The target was an adhesin from Photorhabdus.

Target sequence: MDISIESSALTLETDGQLLDNQQGRILSEGATTVTSGQLDNTAGRLQSGGDMTVDTRGHWLANPRNTNPKGGQLLSGGHLTLRTGDINNTGGMIAADGKTTLTSTALNNTQGLDRLNGDTGAWAA

Starting nanobody, numbered sequentially along the chain: QVQLVESGGGLVQAGGSLRLSCAASGSISKYTLAGWYRQAPGKQRELVAAIILRRGEIYADSVKGRFTLSRDNAKNTVYLQMNSLKPEDTAVYYCNVENIDEYWGQGTQVTVSS

Here is the predicted structure of the unmutated complex.
Amino acid sequence: MDISIESSALTLETDGQLLDNQQGRILSEGATTVTSGQLDNTAGRLQSGGDMTVDTRGHWLANPRNTNPKGGQLLSGGHLTLRTGDINNTGGMIAADGKTTLTSTALNNTQGLDRLNGDTGAWAA
Amino acid sequence: QVQLVESGGGLVQAGGSLRLSCAASGSISKYTLAGWYRQAPGKQRELVAAIILRRGEIYADSVKGRFTLSRDNAKNTVYLQMNSLKPEDTAVYYCNVENIDEYWGQGTQVTVSS
Repeated sequence: MDISIESSALTLETDGQLLDNQQGRILSEGATTVTSGQLDNTAGRLQSGGDMTVDTRGHWLANPRNTNPKGGQLLSGGHLTLRTGDINNTGGMIAADGKTTLTSTALNNTQGLDRLNGDTGAWAA
Repeated sequence: QVQLVESGGGLVQAGGSLRLSCAASGSISKYTLAGWYRQAPGKQRELVAAIILRRGEIYADSVKGRFTLSRDNAKNTVYLQMNSLKPEDTAVYYCNVENIDEYWGQGTQVTVSS
């Protein structure tokens, strides 16, 4: 899915289905709320100018890097709330200008070729 | 369309310092990410340091405490101060700026000899 929105809040609801944003762009200048099944943001951009809430209803969130050097980007200009199953953030970037709250079953922020991680210091900034 | 010009690379001995500059041309009034990536021969390009959103800074673990990112918004320029350089820092360093679209510089070589 490739949605680019410049000026308004965004609400995405997939009725428990996969939200596939591989190499895509879901951009909002305001708040963003996502309720989905699995969320695949591999090499994608999911960004909000305001608060972001992502609820995958217990399903996985993938935000890893592939051969694209930037990996997945999940960026909130306000607070970030993730309610998910397992999170794969290998090589990915998850960040917020405000507070980040993670409620998930596991977070794989693995090293290796991964130079970007969910460093709590970067999230607090 | 934005063009990025990197400068400040070169050859330096281990323990030395370099400052990289990336000047943006064209009209870029806002960006969600601005920073530096590097690529050593045979390796994937990796993040070194970036300013994300309005105020967040990220550094790769391998450079924390040694490299400092800064910017001059009036000049549309991003800087990377690299101190205590190690041979492992040898790479081509690329400037990257992102708003709706993604822009990369051509790269500047940094070589750290022992």

Every structure and outcome here came from computer prediction, and none was confirmed by experiment.

## Variant 1: positions 32 and 57

With proline in place of Thr32 and leucine in place of Glu57, the nanobody was predicted to bind less tightly than its parent, the starting design. Thr32, in the CDR1 loop, had hydrogen-bonded to target Gln47, while Glu57 in CDR2 had no stable partner. Proline removes the hydroxyl and constrains the backbone, but the variant could not be placed reliably on the target, so the cause stayed uncertain.

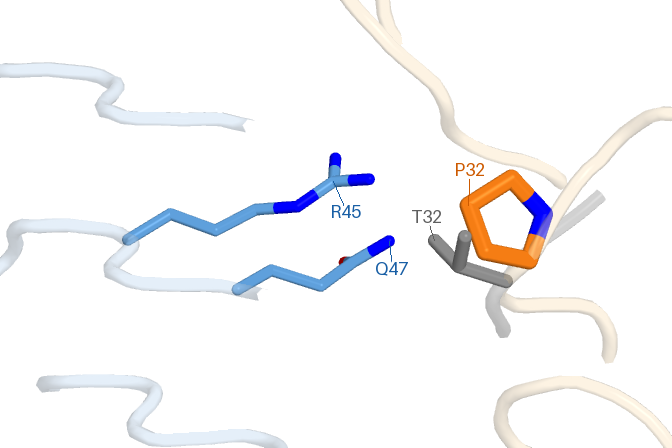
Proline in place of Thr32, with the old side chain gray, the new one orange, and target Arg45 and Gln47 blue. The close-ups each come from a single predicted structure, whose polar contacts are dashed; only those that persist from model to model count as bonds in the text.

## Variant 2: positions 57 and 98

With methionine in place of Glu57 and aspartate in place of Glu98, predicted affinity was maintained. In CDR3, the shorter acid kept the salt bridges to target Arg45 and Lys70, but gave up its packing against them and a hydrogen bond to Gln73. Binder Ile100 also lost its backbone bond to target Arg45, and position 57 remained unengaged. As with every tie, the parent was retained.

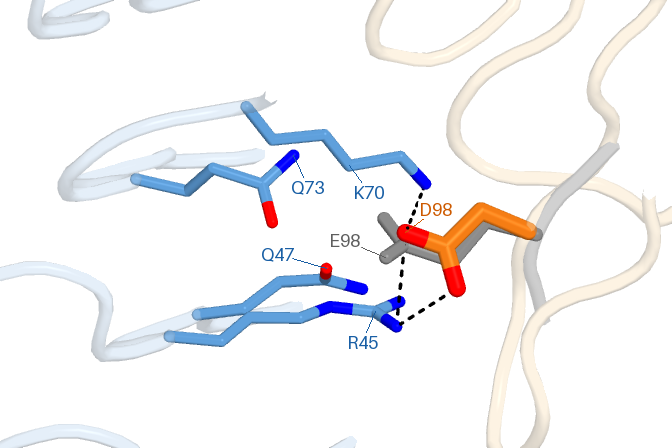
Aspartate in place of Glu98, with target Arg45, Lys70 and Gln73.

## Variant 3: positions 53, 56, 58 and 98

Lysine in place of Leu53, tryptophan in place of Gly56, phenylalanine in place of Ile58 and isoleucine in place of Glu98 were predicted to underperform the parent badly. No dependable binding geometry emerged. Leu53 in CDR2 had nestled against target Leu75, Ser76, Ala96 and Asp97, a partly nonpolar patch that may accept a charge poorly, though the added aromatic bulk could also have mattered.

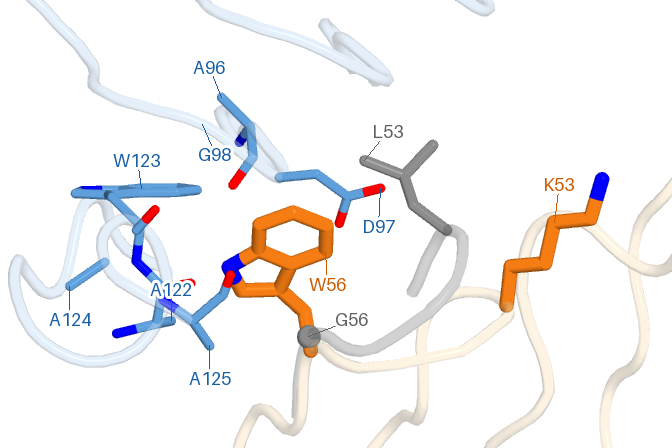
Lysine in place of Leu53 and tryptophan in place of Gly56, overlaid on the parent's pose with target Ala96, Asp97 and Trp123.

## Variant 4: positions 57 and 100

The variant with aspartate in place of Glu57 and proline in place of Ile100 tied with the parent on predicted affinity. Asp57 only grazed target Arg115. Pro100 kept a backbone hydrogen bond to target Arg45, but lost the one to Arg25 and the packing against Glu6 and Leu27. Binder Glu98 and Asn99 lost hydrogen bonds too, so the contacts did not explain the tie.

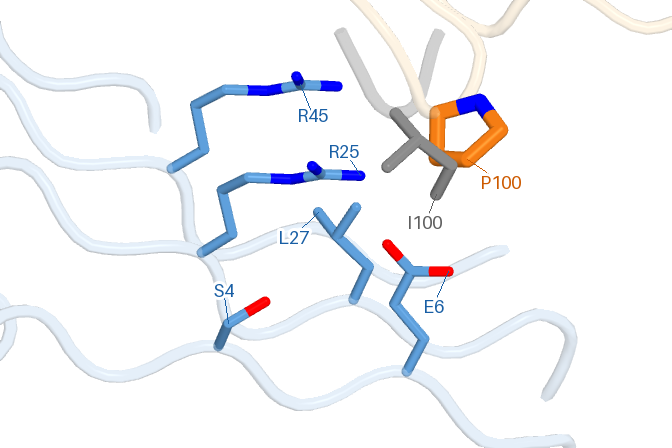
Proline in place of Ile100, with target Glu6, Arg25, Leu27 and Arg45.

## Variant 5: positions 54, 56 and 98

With glycine in place of Arg54, arginine in place of Gly56 and glycine in place of Glu98, the nanobody was predicted to bind far less tightly than the parent. Its placement was uncertain. Arg54 and Gly56 had merely brushed target Asp97, so a plausible cost was at position 98, where glycine left no side chain to reach target Arg45, Lys70 or Gln73.

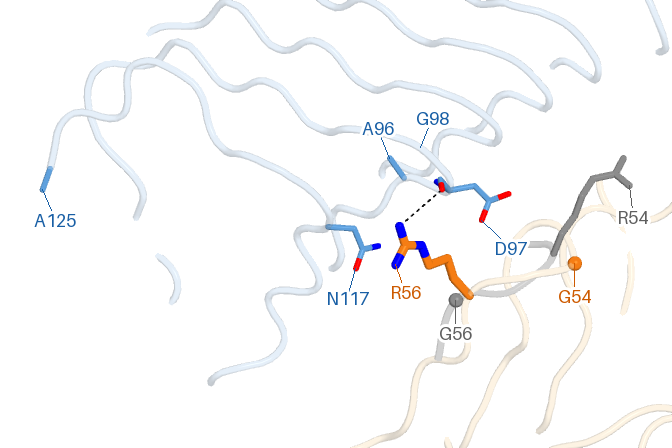
Arginine in place of Gly56 and glycine in place of Arg54, with target Ala96 and Asp97.

## Variant 6: positions 52, 54, 99 and 100

With leucine in place of Ile52, glutamine in place of Arg54, proline in place of Asn99 and alanine in place of Ile100, predicted affinity fell sharply. Ile52 had rested against target Met93, and the backbone of residues 99 and 100 had engaged target Arg25 and Arg45. Proline may have distorted that stretch, but there was no trustworthy complex to check.

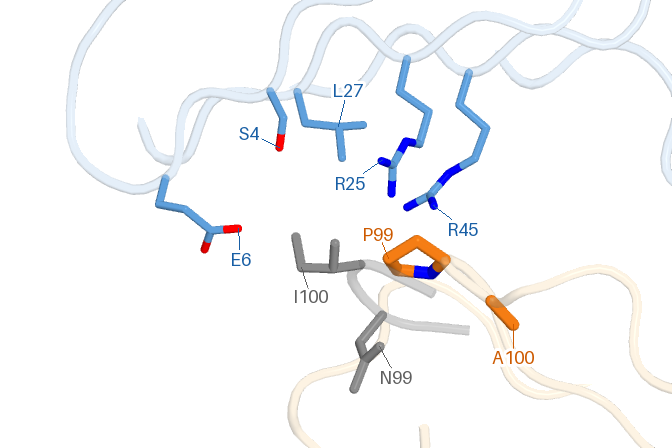
Alanine in place of Ile100 and proline in place of Asn99, overlaid on the parent's pose with target Arg25, Leu27 and Arg45.

## Variant 7: positions 32, 33 and 53

Valine in place of Thr32, tyrosine in place of Leu33 and tryptophan in place of Leu53 fell far short of the parent in the prediction, with no clear docking position. Thr32 had bonded to target Gln47, Leu33 had leaned on target Met93, and Leu53 had covered the patch around target Leu75. Large rings may have crowded surfaces where leucine fitted.

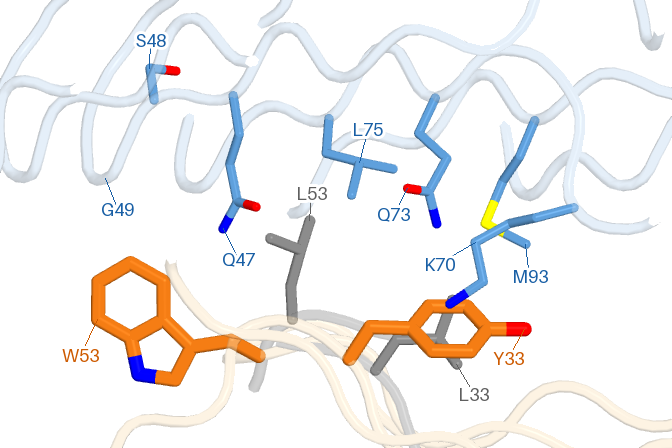
Tryptophan in place of Leu53 and tyrosine in place of Leu33, with target Gln47, Leu75 and Met93.

## Variant 8: positions 32, 55 and 100

The variant with isoleucine in place of Thr32, leucine in place of Arg55 and glycine in place of Ile100 lost heavily to the parent on predicted affinity. It removed the side chains that had bonded to target Gln47 and the Asp97 backbone and packed against Glu6 and Leu27. Disturbing all three loops together may have been too much, though the new contacts were unresolved.

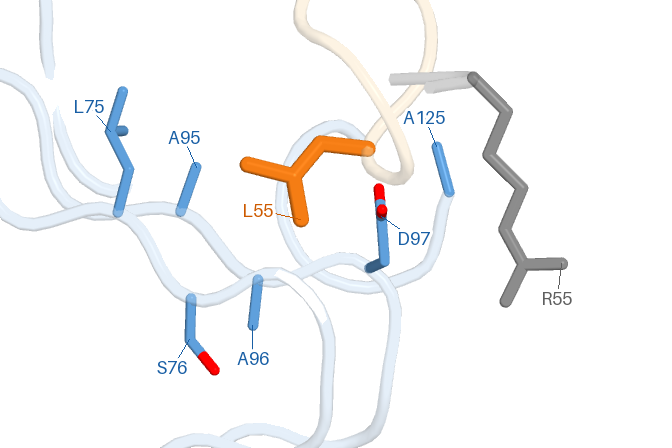
Leucine in place of Arg55, overlaid on the parent's pose with target Ala96 and Asp97.

## Variant 9: positions 52 and 53

With valine in place of Ile52 and isoleucine in place of Leu53, the nanobody was predicted to bind about as tightly as the parent. Val52 kept target Met93 and added Leu75, while Ile53 traded target Ala96 for Gly77. Binder Ile100 lost its backbone bond to target Arg45. This surface apparently tolerated an exchange of similar aliphatic side chains.

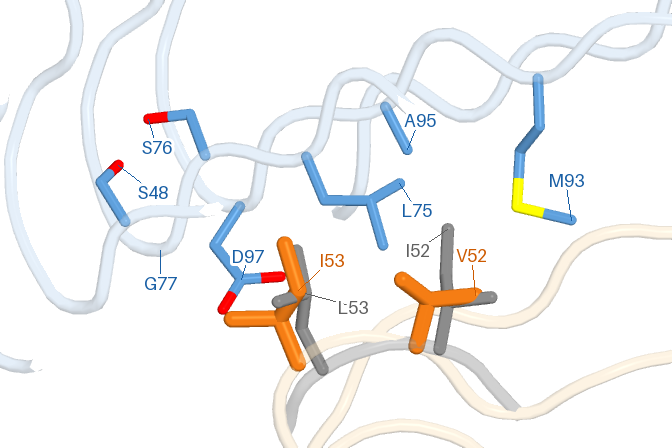
Isoleucine in place of Leu53 and valine in place of Ile52, with target Leu75, Gly77 and Met93.

## Variant 10: positions 54 and 100

With tyrosine in place of Arg54 and leucine in place of Ile100, computed affinity held steady. Tyr54 settled against target Gly77, whereas arginine had only skimmed Asp97. Leu100 preserved the packing with target Glu6 and Leu27 and the backbone bond to Arg25, though not the one to Arg45. Gain and loss may have cancelled.

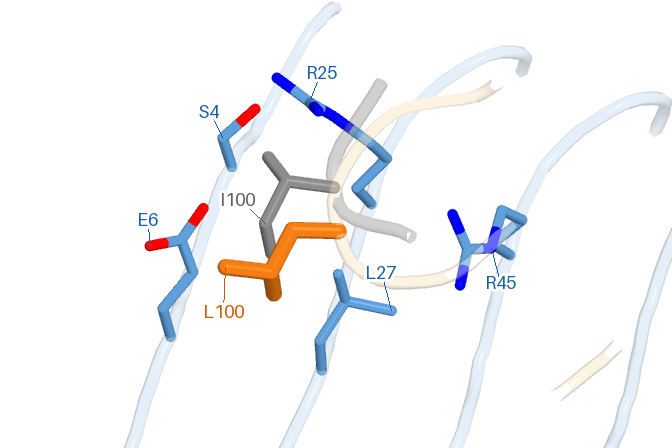
Leucine in place of Ile100, with target Glu6, Arg25, Leu27 and Arg45.

## Variant 11: positions 32, 53, 98 and 102

Glutamate in place of Thr32, valine in place of Leu53 and tryptophan in place of both Glu98 and Glu102 were predicted to underperform the parent by a wide margin. Both original glutamates had lain against target Lys70. A pair of bulky, uncharged rings may have suited that space poorly, but without a reliable structure no single substitution could be blamed.

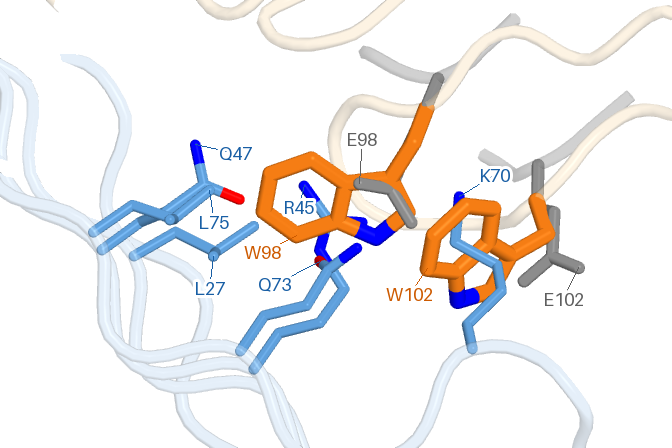
Tryptophan in place of Glu98 and Glu102, overlaid on the parent's pose with target Arg45, Lys70 and Gln73.

## Variant 12: positions 56, 96 and 98

The variant with leucine in place of Gly56, glutamine in place of Asn96 and tyrosine in place of Glu98 lost badly on predicted affinity and found no convincing fit. In the parent, binder Asn96 and Glu98 had both held target Lys70, while Gly56 lay near target Asp97. Every replacement was larger, so crowding was one possible cause.

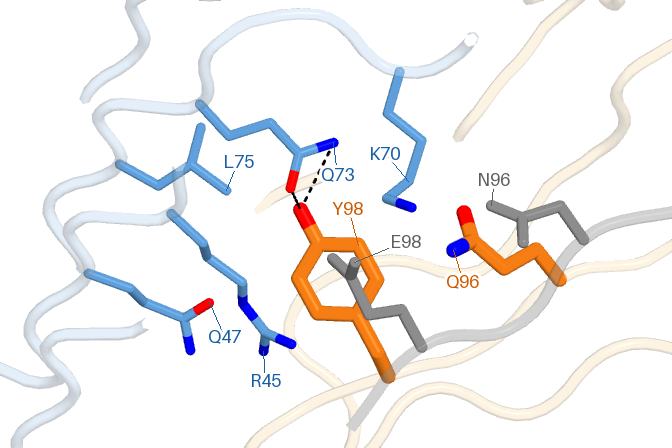
Tyrosine in place of Glu98 and glutamine in place of Asn96, with target Arg45, Lys70 and Gln73.

## Variant 13: positions 55, 58, 101 and 102

With glutamate in place of Arg55, glycine in place of Ile58, tyrosine in place of Asp101 and valine in place of Glu102, binding was predicted to be about as tight as the parent's. The new residues made glancing contact at most. Losses included the salt bridge to target Arg25 and hydrogen bonds to Gln47, Arg65 and Asp97. Binder Tyr37 gained a hydrogen bond to target Lys70, and binder Arg54 packed against target Asp97, perhaps compensating.

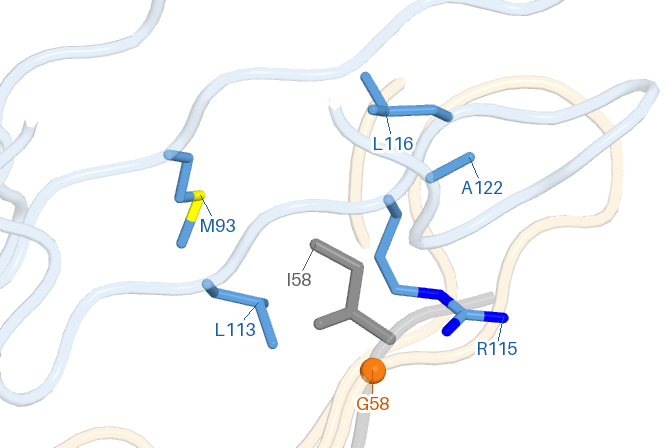
Glycine in place of Ile58, with target Met93, Leu113 and Arg115.

## Variant 14: positions 33, 53, 58 and 98

With isoleucine in place of Leu33, glutamine in place of Leu53, valine in place of Ile58 and alanine in place of Glu98, predicted affinity decreased, and the binding mode was unclear. The substitutions at 33 and 58, near target Met93, were conservative. Likelier costs were a polar group by target Leu75 and an alanine too short to reach target Arg45.

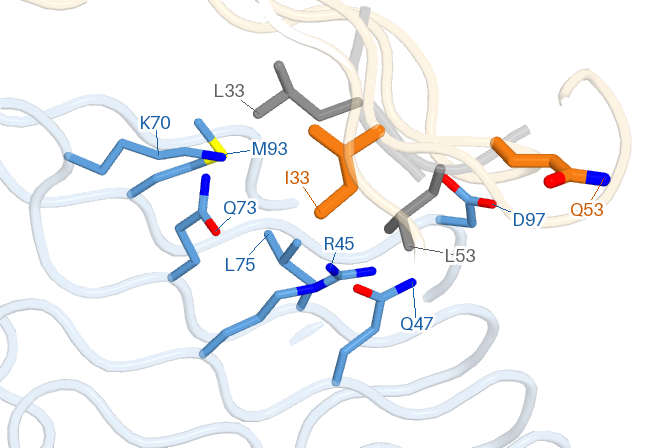
Glutamine in place of Leu53 and isoleucine in place of Leu33, with target Leu75, Met93 and Asp97.

## Variant 15: positions 52, 96 and 100

Asparagine in place of Ile52, serine in place of Asn96 and leucine in place of Ile100 trailed far behind the parent in the prediction, yielding no credible complex. Leu100 had been tolerated in variant 10. Suspicion therefore fell on putting a polar amide against target Met93, or on shortening the side chain that had bonded to target Lys70.

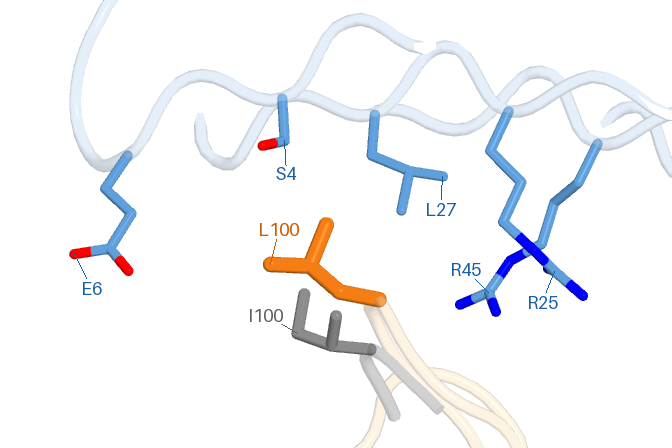
Leucine in place of Ile100, with target Glu6, Arg25 and Leu27.

## Variant 16: positions 32 and 55

The variant with valine in place of Thr32 and asparagine in place of Arg55 won on predicted affinity and became the parent. Valine, shaped like threonine but nonpolar, packed against target Gln47 instead of hydrogen-bonding to it, and Asn55 only brushed target Asp97 and Arg115.

Elsewhere, binder Glu102 gained a salt bridge to target Lys70, Arg54 packed against target Asp97, and framework Gln44 bonded to the backbone of target Asn66, although Leu53 left target Leu75. The benefit may have come from this wider resettling. Valine's presence here also suggested that the aromatic substitutions had been the trouble in variant 7.

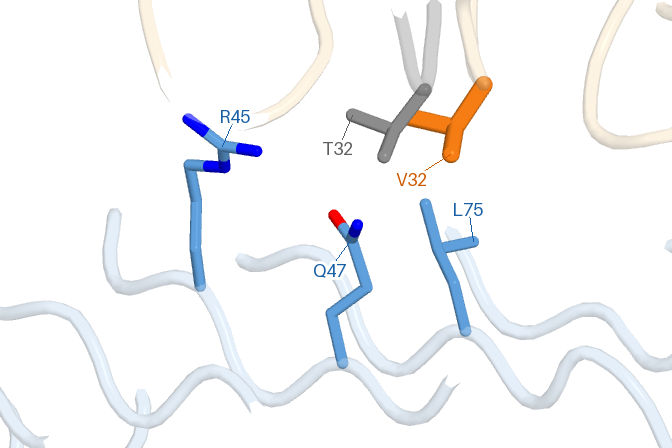
Valine in place of Thr32, with target Arg45, Gln47 and Leu75.

## Variant 17: positions 52, 58, 100 and 102

With proline in place of Ile52, leucine in place of Ile58 and phenylalanine in place of both Ile100 and Glu102, the nanobody was predicted to bind less tightly than its new parent. Pro52, Leu58 and Phe100 found fresh packing, including target Leu75, Arg115 and Leu27 respectively. However, position 102 lost its salt bridge to target Lys70, position 100 lost its backbone bond to target Arg45, and CDR1 stopped packing against target Gln47 and Met93. Those losses apparently outweighed the gains.

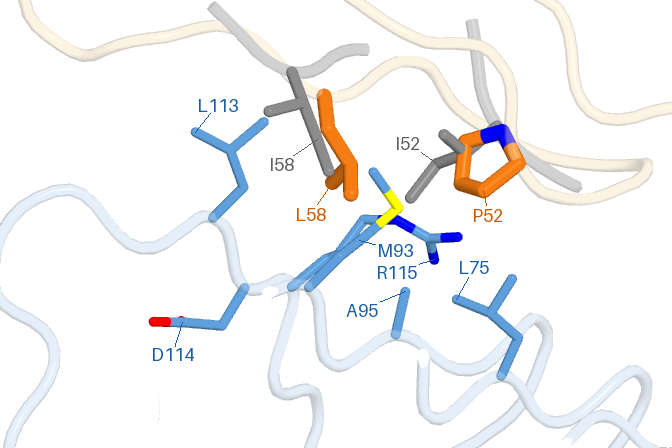
Leucine in place of Ile58 and proline in place of Ile52, with target Leu75, Met93, Leu113 and Arg115.

## Variant 18: positions 52, 56, 98 and 99

With valine in place of Ile52, asparagine in place of Gly56, methionine in place of Glu98 and arginine in place of Asn99, predicted affinity increased, and all four were carried forward. Where glycine had hardly made contact, Asn56 hydrogen-bonded to target Asp97 and the Ala96 backbone and rested against Arg115. Val52 exchanged target Ala95 for Leu75 while keeping Met93.

Met98 gave up the salt bridges but lay along target Arg45 and Gln73, suggesting that a flexible, unbranched chain could serve without a charge. Arg99 added a backbone bond to target Gln47. No variant separated these contributions.

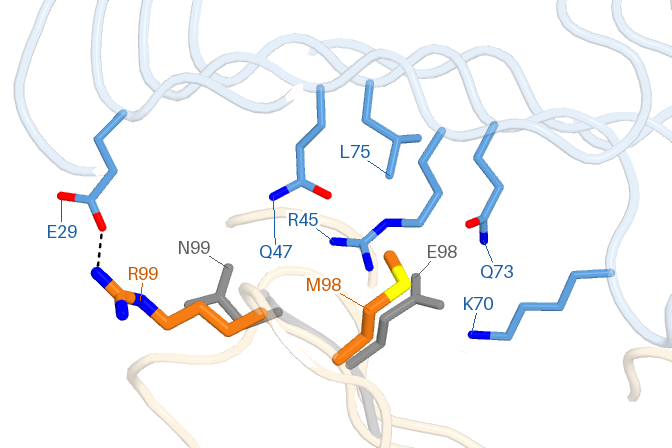
Methionine in place of Glu98 and arginine in place of Asn99, with target Arg45, Gln47, Lys70 and Gln73.

## Variant 19: positions 54, 100 and 102

Lysine in place of Arg54, tyrosine in place of Ile100 and aspartate in place of Glu102 were predicted to outperform the parent and were kept. Tyr100 preserved the backbone bonds to target Arg25 and Arg45 and added a hydrogen bond to Glu29, which isoleucine's side chain could not offer. Asp102 maintained the salt bridge to target Lys70. Lys54 still packed and backbone-bonded to target Asp97, without arginine's salt bridge. Binder Tyr37 and Asn55 also gained contacts with target Pro69 and Asp97 respectively, so the benefit may have been shared.

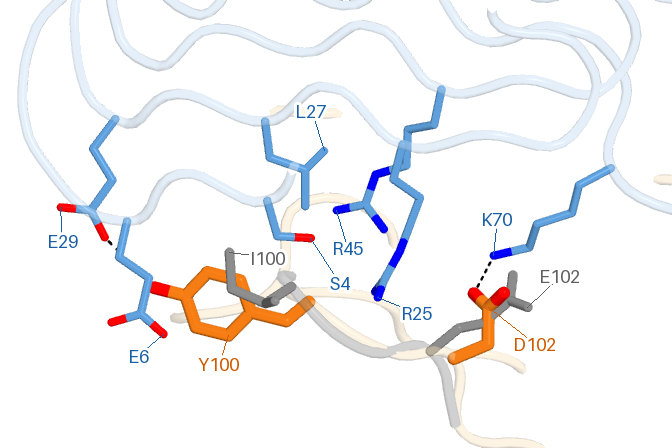
Tyrosine in place of Ile100 and aspartate in place of Glu102, with target Arg25, Glu29, Arg45 and Lys70.

## What the predictions favored

Variant 19 was the overall best, combining the substitutions from variants 16, 18 and 19. It had a confidently modelled interface and was predicted to bind far better than the starting design.

Final sequence: QVQLVESGGGLVQAGGSLRLSCAASGSISKYVLAGWYRQAPGKQRELVAAIVLKNNEIYADSVKGRFTLSRDNAKNTVYLQMNSLKPEDTAVYYCNVMRYDDYWGQGTQVTVSS

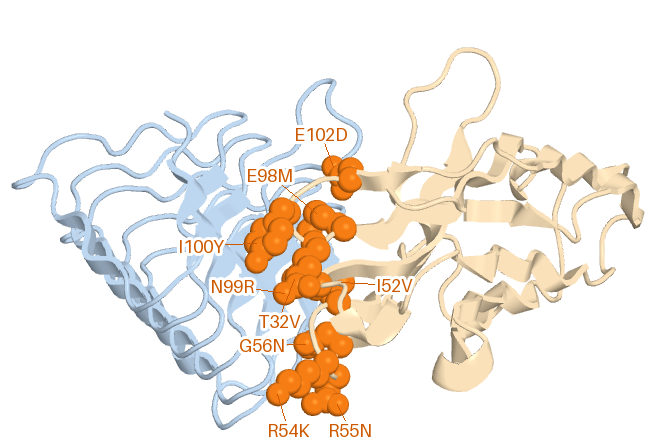
The whole final complex, with the target pale blue, the binder pale orange, and side chains that differ from the start as orange spheres.

The predictions favored modest aliphatic side chains at binder positions 33, 52, 53 and 58, covering target Leu75, Met93, Ala95 and Leu113, with Val32 against target Gln47. Beside that patch they favored hydrogen bonds to target Ala96 and Asp97, supplied by Asn56 and the backbone of residues 54 and 55.

In CDR3, they favored a backbone at 99 and 100 positioned to bond with target Arg25 and Arg45, a tyrosine reaching target Glu29, and methionine or an acid at 98. Target Lys70 was best surrounded by binder Asn96, an acid at 102, and framework Tyr37 and Trp104. Binder Asp101 paired with target Arg25, although one variant tied without it.

Because substitutions always came in groups, the warnings are inferences. The predictions argued against polar residues at binder positions 52 and 53, aromatic rings at 33, 53, 98 and 102, bulky side chains at 56, replacing Asn96, and trimming position 98 to glycine or alanine.